Nanobody substitutions against a Micromonospora DUF3800 protein

The target is a DUF3800 domain-containing protein from Micromonospora, possibly one domain of it: MALHIFADETKERGFLLAAACLDQVALVSARAGIARLVLRGQRSIHFCKERDGRRREILRHLRTLPVEVVLYDATTYRSVKSARDACLRALVADAAKVAAERLVLELDTSSEQADKRLLRRELSLAGIADQLRYDHLRAHDDHMLAIPDAVAWSWAKGGEWQSMVRPLVREVRTL

The starting nanobody, numbered sequentially along its chain: EVQLVESGGGLVQAGGSLRLSCVASGITISDNNMAWYRQPPGNERDWVATINRLGTYYADSVKGRFTVSRDNAKNTLYLQMNSLEPEDTATYYCWDGDNSIWGQGTLVTVSS

This is the structural model for those sequences.
């Protein structure tokens, strides 16, 4: 078992980080399936920019994947930096418990250097610095990032959108 | 050793019912995200149903006919399948998302 984690945040109703976890044996099929959803002329799925009909189509597909999503809810934090840091600390602790081998964060150039400093420290403290590789990638560099993108947005939006992603959500952890 | 073992598959006529069982050993499945998948002959594995802390969820093709449940005392996940159709013919697999493990599968054949 070799677990890979793909993470993305939403800030629409406070800071929420979605972390999607899959076994590596499922990655090739999942990535191919998501790639087939990308429209001609589109480089990647950006869920907040999709029309509702497309959103439902995308979520219907994502619900079939053997993926678990943990939502780290830092919506009560006043600072984006402190909220993000708390979410990343919790994510590293969970990654250590399951001996995850890879973490992919959606690239945010404004937070990338702070993320790297925090991750270097937290991975070392958790004893997994030599086991877990992390990368900051754009959505078009790894289509798997569509999963946390869609789930984070849908959960924060609430209503029918939250209901559609509930099959994927293992846990909502309030920080 | 951690295992999931499916049983209850077999041959059934269209309109019939079967109950599949998935017995877990070496782990406790209480509150785990558990799911049923199926692989029709010559096709990819499709999602069927999920039970997690938030509720139970079904693929559109089985909604209203299939029910997922678990019995914590027996450490067992169930799939009750009613009003079976030939297109339900598949090998059915149990998945524990918390432990990322699969069972070996049980074959269901629905004849017309």
């Amino acid at each position: 078992m070799a677990l890979h984690i793909f993470a993305d945040e939403t800030k629409e109703r406070g800071f929420l980080l979605a972390a999607a976890c899959l076994d590596q044996v499922a990655l090739v099929s999942a990535r191919a399936g998501i790639a087939r959803l990308v429209l001609r002329g589109q480089r990647s799925i950006h869920f907040c920019k999709e029309r509702d009909g497309r959103r439902r189509e995308i979520l219907r597909h994502l619900r079939t994947l053997p993926v678990e999503v943990v939502l780290y809810d830092a919506t009560t934090y006043r600072s984006v930096k402190s909220a993000r840091d708390a979410c990343l600390r919790a994510l590293v602790a969970d990654a250590a418990k399951v001996a995850a081998e890879r973490l992919v964060l959606e690239l945010d150039t404004s937070s990338e250097q702070a993320d790297k400093r925090l991750l270097r420290r937290e991975l070392s403290l958790a004893g997994i610095a030599d086991q877990l590789r992390y990368d900051h990638l754009r959505a078009h560099d790894d289509h798997m990032l569509a999963i946390p993108d869609a789930v984070a947005w849908s959960w924060a939006k609430g209503g029918e959108w939250q209901s559609m992603v509930r099959p994927l959500v293992r846990e909502v952890r309030t920080l | 050793e951690v295992q999931l073992v499916e049983s209850g598959g077999g041959l059934v006529q269209a309109g019939g019912s079967l109950r599949l069982s998935c017995v877990a050993s070496g782990i406790t499945i209480s509150d785990n995200n558990m799911a049923w998948y199926r692989q029709p002959p010559g096709n990819e594995r499709d999602w069927v149903a999920t039970i997690n802390r938030l509720g139970t969820y079904y693929a559109d093709s089985v909604k209203g006919r299939f029910t997922v449940s678990r019995d914590n005392a027996k450490n067992t996940l169930y799939l009750q399948m009613n009003s079976l159709e030939p297109e339900d013919t598949a090998t059915y697999y149990c998945w524990d998302g918390d432990n990322s493990i699969w069972g070996q599968g049980t074959l269901v054949t629905v004849s017309s």

All structures and outcomes here are computed rather than measured, and real binding may differ.

How does the starting nanobody fare with Y58P in CDR2 plus W95R and G97A in CDR3?

Result: This mutant ranks far lower and is dropped. It has no reliable predicted placement on the target. Originally, W95 rests against the target's P66 and V67, while Y58 and G97 only graze the target. Putting a charge against that nonpolar patch is a plausible cause, but the proline or alanine could also contribute.

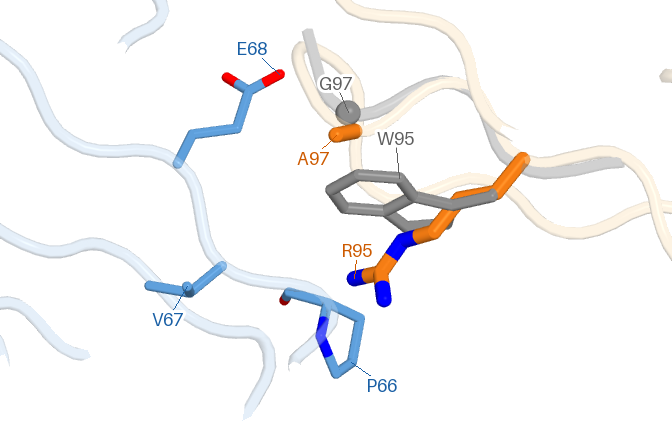
W95R and G97A overlaid on the starting pose near target P66, V67 and E68, with old side chains gray, new ones orange and target residues blue. Each close-up shows one of several predicted models, with close polar atoms joined by dashes; a bond that most other predictions lack is treated as absent in the text.

What follows from combining N33Y in CDR1, Y57W in CDR2 and N99I in CDR3?

Result: The combination ranks far lower, so the starting nanobody remains the working design. N33 lies against the target's E68 and R170, and Y57 against its R166 and P167. Larger rings may crowd both sites, though the mutant's position is too uncertain to confirm this or to separate the three effects.

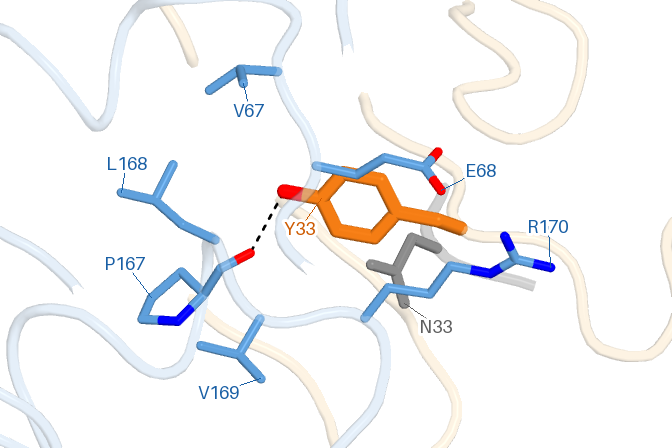
N33Y beside target V67, E68 and P167 through R170.

How does Y57M alone, which puts a flexible chain in place of a CDR2 ring, compare?

Result: It ranks lower and is not kept. Methionine still reaches the target's R166 and P167, but surrounding contacts shift. The binder's N52 loses its hydrogen bond to the backbone of target R166 while L54 gains one, and binder Y37 leaves target P66. A flat ring may hold this region in register better than a flexible chain.

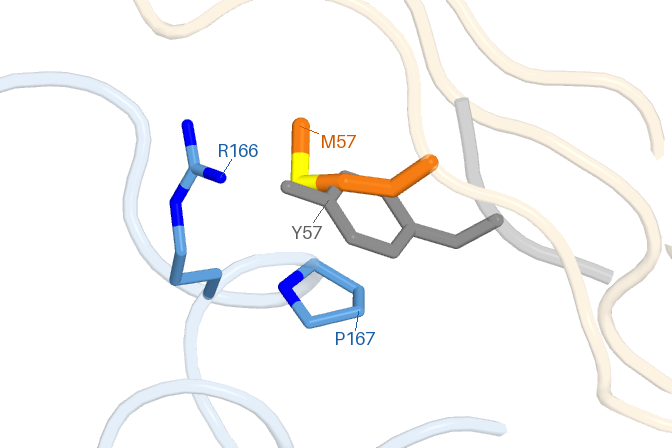
Y57M beside target R166 and P167.

What happens with L54Y and Y58R in CDR2, together with N99Y in CDR3?

Result: The mutant ranks higher and becomes the working design. Y54 meets the same target residues as leucine did: W155, R166 and V169. R58 has no lasting contact, and Y99, like the asparagine before it, only brushes target M1. The gains appear elsewhere, as binder N33, Y37 and R53 form hydrogen bonds to the target backbone at P167, T64 and R170, respectively. This suggests better overall seating, for which no single substitution can be credited.

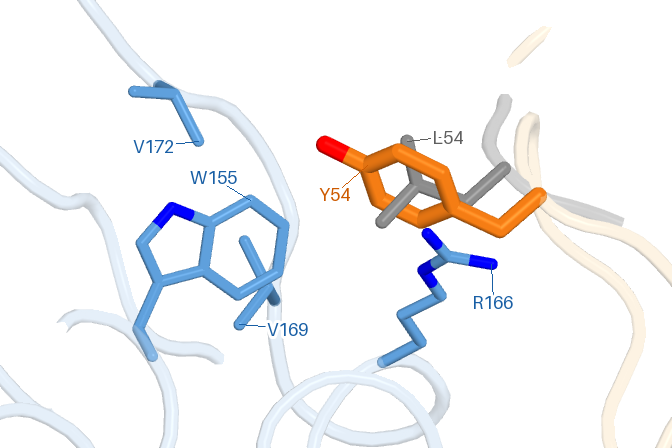
L54Y among target W155, R166, V169 and V172.

Where does a mutant carrying N33R, R53M and G97M, one in each CDR, rank?

Result: Far lower, and none of the three is retained. In the working design, N33 and R53 hydrogen-bond to the target backbone at P167 and R170. The mutant has no dependable binding geometry to compare. Arginine at 33 could be repelled by target R170, and methionine needs room that G97 does not, but both explanations are conjecture.

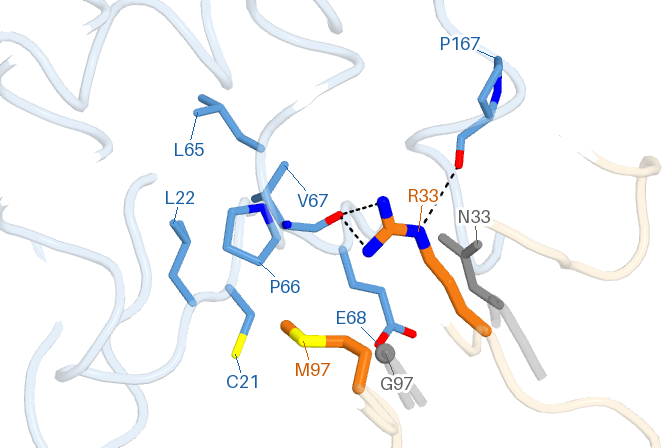
N33R and G97M with target C21, L22, L65 through E68, and P167.

What is the effect of changing three consecutive CDR3 residues with G97F, D98H and Y99N?

Result: The rank falls far lower, and the working design stands. F97 adds contact with the target's P66, V67 and E68, but binder W95 loses V67, and N99 has no consistent partner. H98 still hydrogen-bonds to target R170 but lacks the salt bridge that aspartate made. Losing that charge pair, or disturbing W95, may outweigh the added surface.

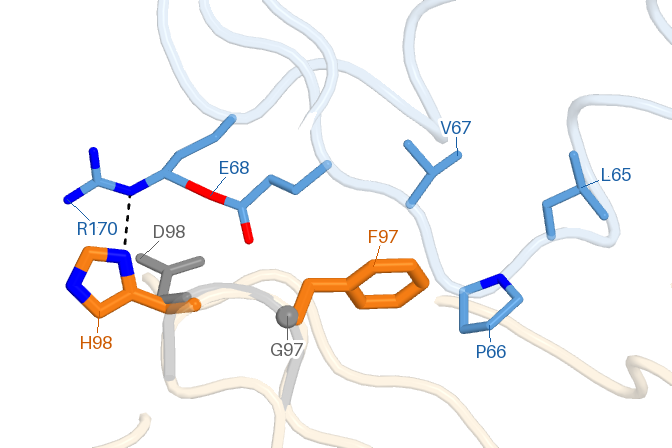
D98H and G97F near target L65 through E68 and R170.

How does the CDR1 substitution N33L perform by itself?

Result: It ranks about level with the working design and is not adopted. Asparagine touches target E68 and hydrogen-bonds to the backbone of P167, whereas leucine lies against target L168 and R170. Binder N52 gains a hydrogen bond to the backbone of target V169, but Y54 loses target W155 and D98 loses its backbone hydrogen bond to target E68. The gains and losses appear to cancel.

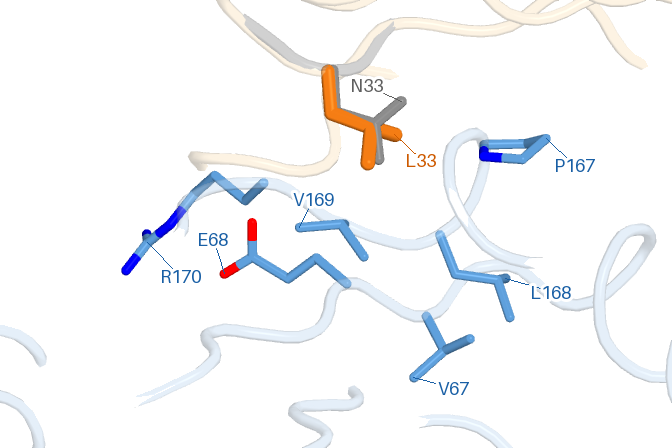
N33L beside target V67, E68 and P167 through R170.

What does R53Q, which removes a positive charge from CDR2, do?

Result: The mutant ranks lower, so arginine stays. Glutamine preserves the hydrogen bond to the backbone of target R170, and the only contact lost is between binder W95 and target V67. The contacts do not clearly explain the drop.

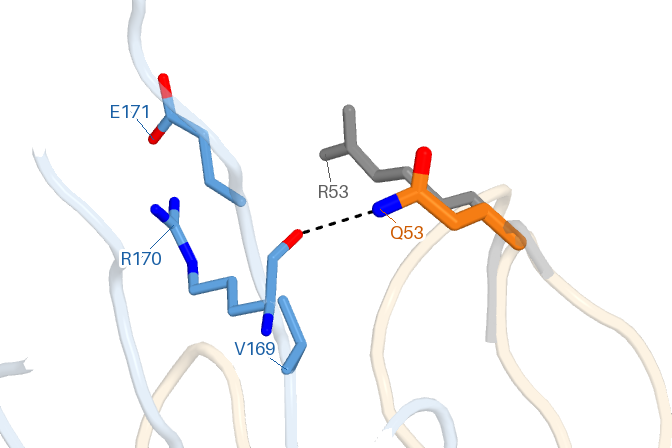
R53Q next to target V169, R170 and E171.

How does W95Y, an exchange of aromatic residues in CDR3, turn out?

Result: Tyrosine ranks lower than tryptophan and is set aside. W95 covers both P66 and V67 of the target, while Y95 reaches only P66. Binder Y37 also loses P66, and a hydrogen bond to target E68 appears at N33 as one disappears at D98. The broader indole ring probably suits this nonpolar loop better.

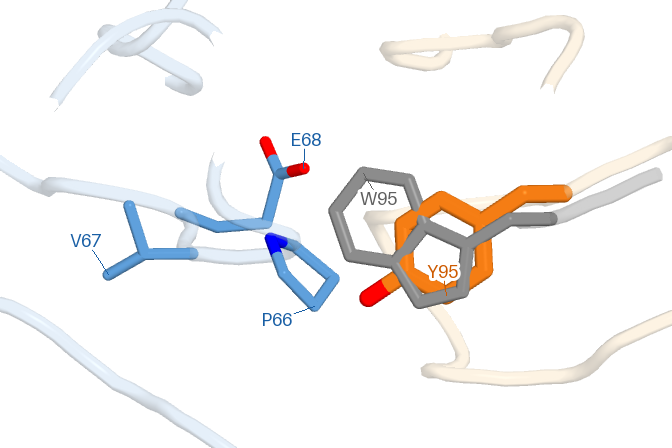
W95Y against target P66, V67 and E68.

What comes of Y57E in CDR2 combined with Y99I and S100K in CDR3?

Result: This set ranks far lower and is discarded. The prediction settles on no trustworthy complex. Beforehand, Y57 sits on target P167, while Y99 and S100 only skim the region around target M1. Glutamate is a poor partner for a proline ring, which makes Y57E a suspect, though it is not tested alone.

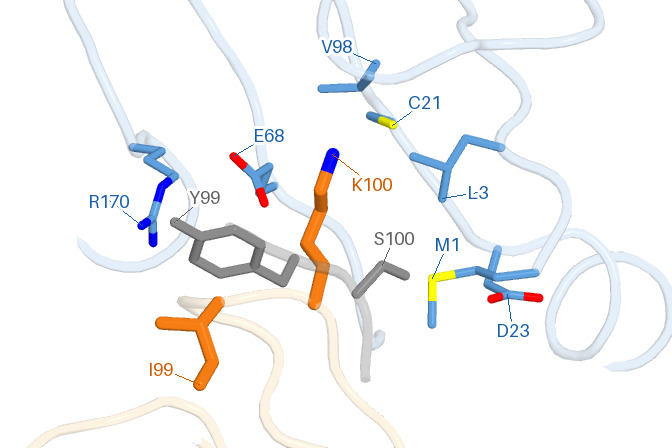
S100K and Y99I with target M1, L3, C21, D23, E68, V98 and R170.

What if N33L is combined with the reversions Y54L and Y99N?

Result: Together they rank higher, giving a new working design that differs from the start by N33L and Y58R. L33 again trades the target's E68 and P167 for L168 and R170, and binder N52 again bonds to the backbone of target V169. This time position 54 keeps target W155 along with R166 and V169, and binder W47 gains target R63. N99 remains peripheral. Since N33L alone made little difference, leucine at 33 seems to benefit from one or both reversions.

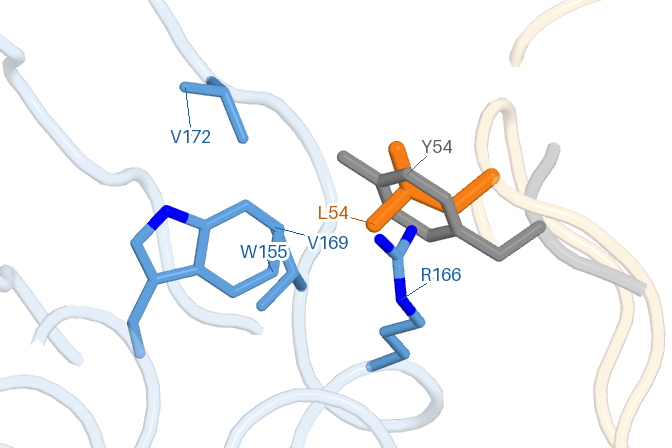
Y54L among target W155, R166, V169 and V172.

How does the design respond to T50S in CDR2 with W95Q and G97Y in CDR3?

Result: It ranks far lower, and the substitutions go no further. No convincing docked arrangement emerges. T50 and W95 normally lean on the target's P167 and P66, respectively, and both replacements offer less nonpolar surface. That loss, or added bulk at 97, could be responsible.

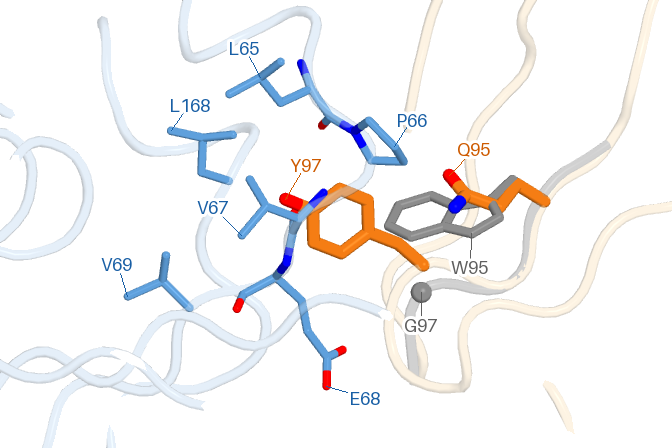
G97Y and W95Q overlaid on the working design's pose, near target L65 through V69 and L168.

What about L33Y, Y57W and G97R, spread across the three CDRs?

Result: A far lower rank leaves the working design unchanged. The mutant cannot be placed with any certainty. L33 had rested on target L168 and R170, Y57 on target R166 and P167, and G97 had just reached target E68. All three side chains grow, so crowding is a reasonable guess.

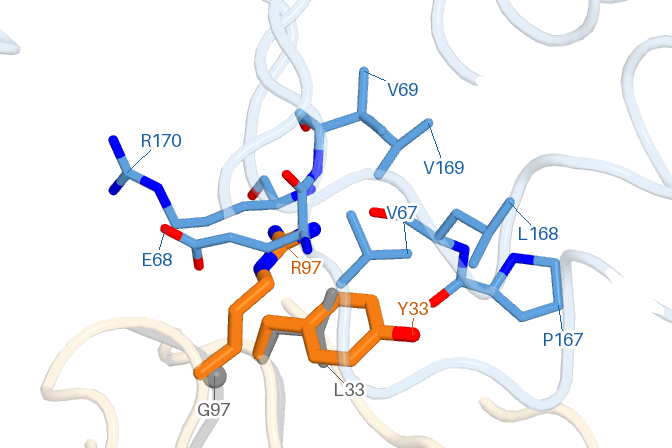
L33Y and G97R overlaid on the working design's pose, near target V67 through V69 and P167 through R170.

How does T50V, which swaps a CDR2 hydroxyl for a methyl group, compare?

Result: Valine ranks far lower, so threonine is kept. T50 touches target P167, and this single change leaves no credible predicted complex. Because the two side chains are similar in shape, the hydroxyl probably matters, perhaps by supporting the binder's own structure. No hydrogen bond from it to the target is seen.

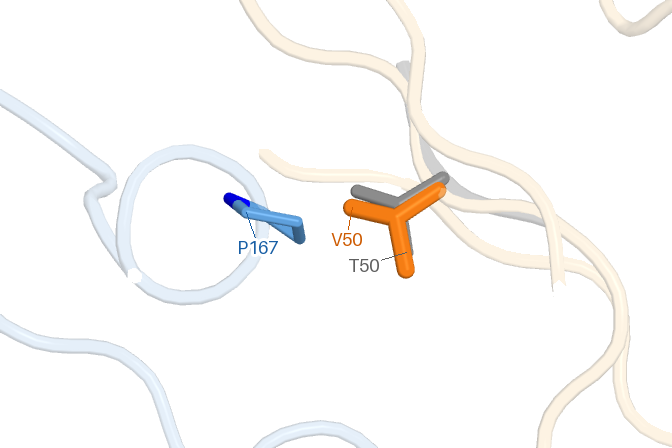
T50V overlaid on the working design's pose beside target P167.

What does the CDR3 substitution S100K do on its own?

Result: This mutant ranks higher and takes over as the working design. Serine touches only target M1. Lysine stretches across target M1, L3, C21 and L22 and forms a salt bridge with E68. Binder D98 loses its backbone hydrogen bond to E68, but also stops sitting close to that like charge. Lysine seems to suit the site by offering both a nonpolar stem and a positive tip. Its earlier showing alongside Y57E and Y99I therefore probably reflects those companions.

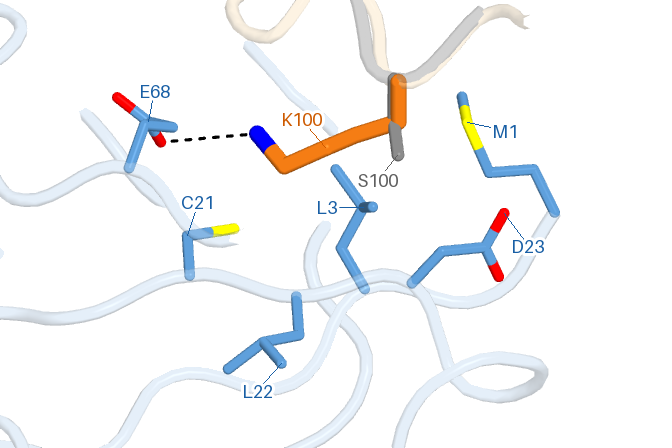
S100K among target M1, L3, C21, L22, D23 and E68.

How do the conservative substitutions L54I and Y57F in CDR2, plus N99T in CDR3, fare?

Result: They rank far lower and are not carried forward. I54 keeps the target's W155, R166 and V169, F57 keeps its R166 and P167, and T99 stays marginal. Binder K100 adds target D23, while D98 again approaches the like-charged target E68. That repulsion may contribute, but such similar contacts leave the size of the drop unexplained.

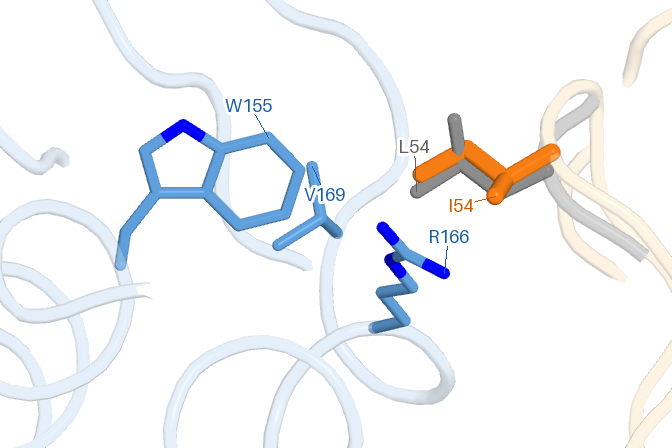
L54I among target W155, R166 and V169.

What is the outcome of L33Y alone in CDR1?

Result: Tyrosine ranks far lower, and leucine stays. Y33 keeps target L168 and R170, adds E68, P167 and V169, and hydrogen-bonds to the backbone of P167. Meanwhile, binder Y37 loses its hydrogen bond to the backbone of target T64. The ring may wedge the partners out of register despite touching more residues. This could also help explain both earlier mutants containing Y33.

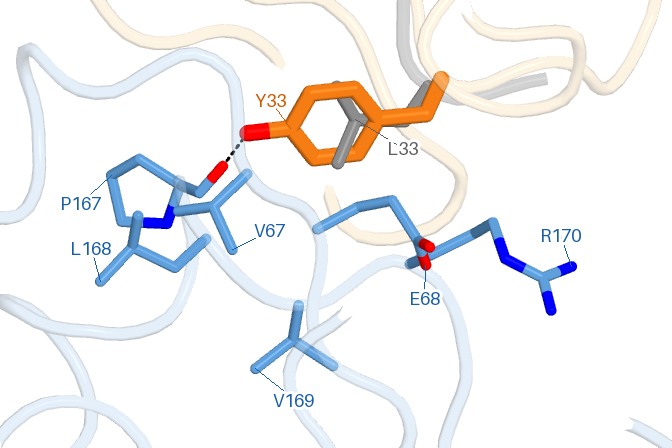
L33Y beside target V67, E68 and P167 through R170.

The best design overall carries N33L, Y58R and S100K, ranks far higher than the start and has a confidently predicted interface: EVQLVESGGGLVQAGGSLRLSCVASGITISDNLMAWYRQPPGNERDWVATINRLGTYRADSVKGRFTVSRDNAKNTLYLQMNSLEPEDTATYYCWDGDNKIWGQGTLVTVSS

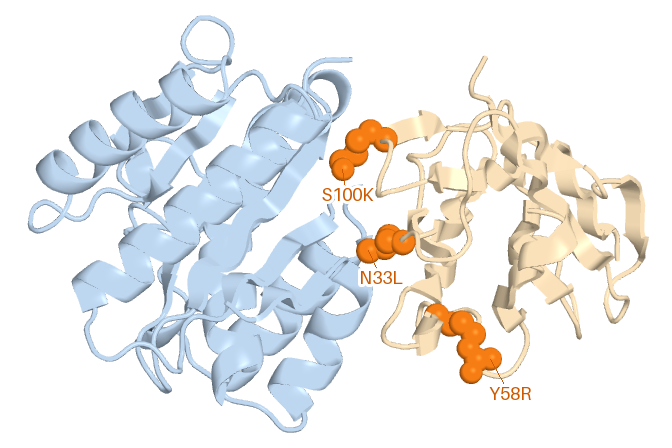
The final complex, with the target pale blue, the binder pale orange and side chains that differ from the start shown as orange spheres.

The predictions favor a binder that covers two stretches of the target, R63 to E68 and R166 to R170. On the first, a broad tryptophan at binder position 95 spans P66 and V67, supported by the framework residues Y37, W47 and W102, with Y37 hydrogen-bonding to the target backbone. On the second, they favor leucines at binder positions 33 and 54, tyrosine at 57 and threonine at 50, with N52 bonding to the target backbone. Arginine is preferred to glutamine at 53, while the contribution of R58 is never isolated.

Charge pairing completes the modelled interface: binder D98 meets target R170, and K100 meets target E68 while lying along the nonpolar patch near the target's N-terminus. The predictions disfavor tyrosine at binder positions 33 and 95, methionine at 57 and valine at 50. Glycine is the cautious choice at 97, since every mutant replacing it ranks far lower, though always with other substitutions present.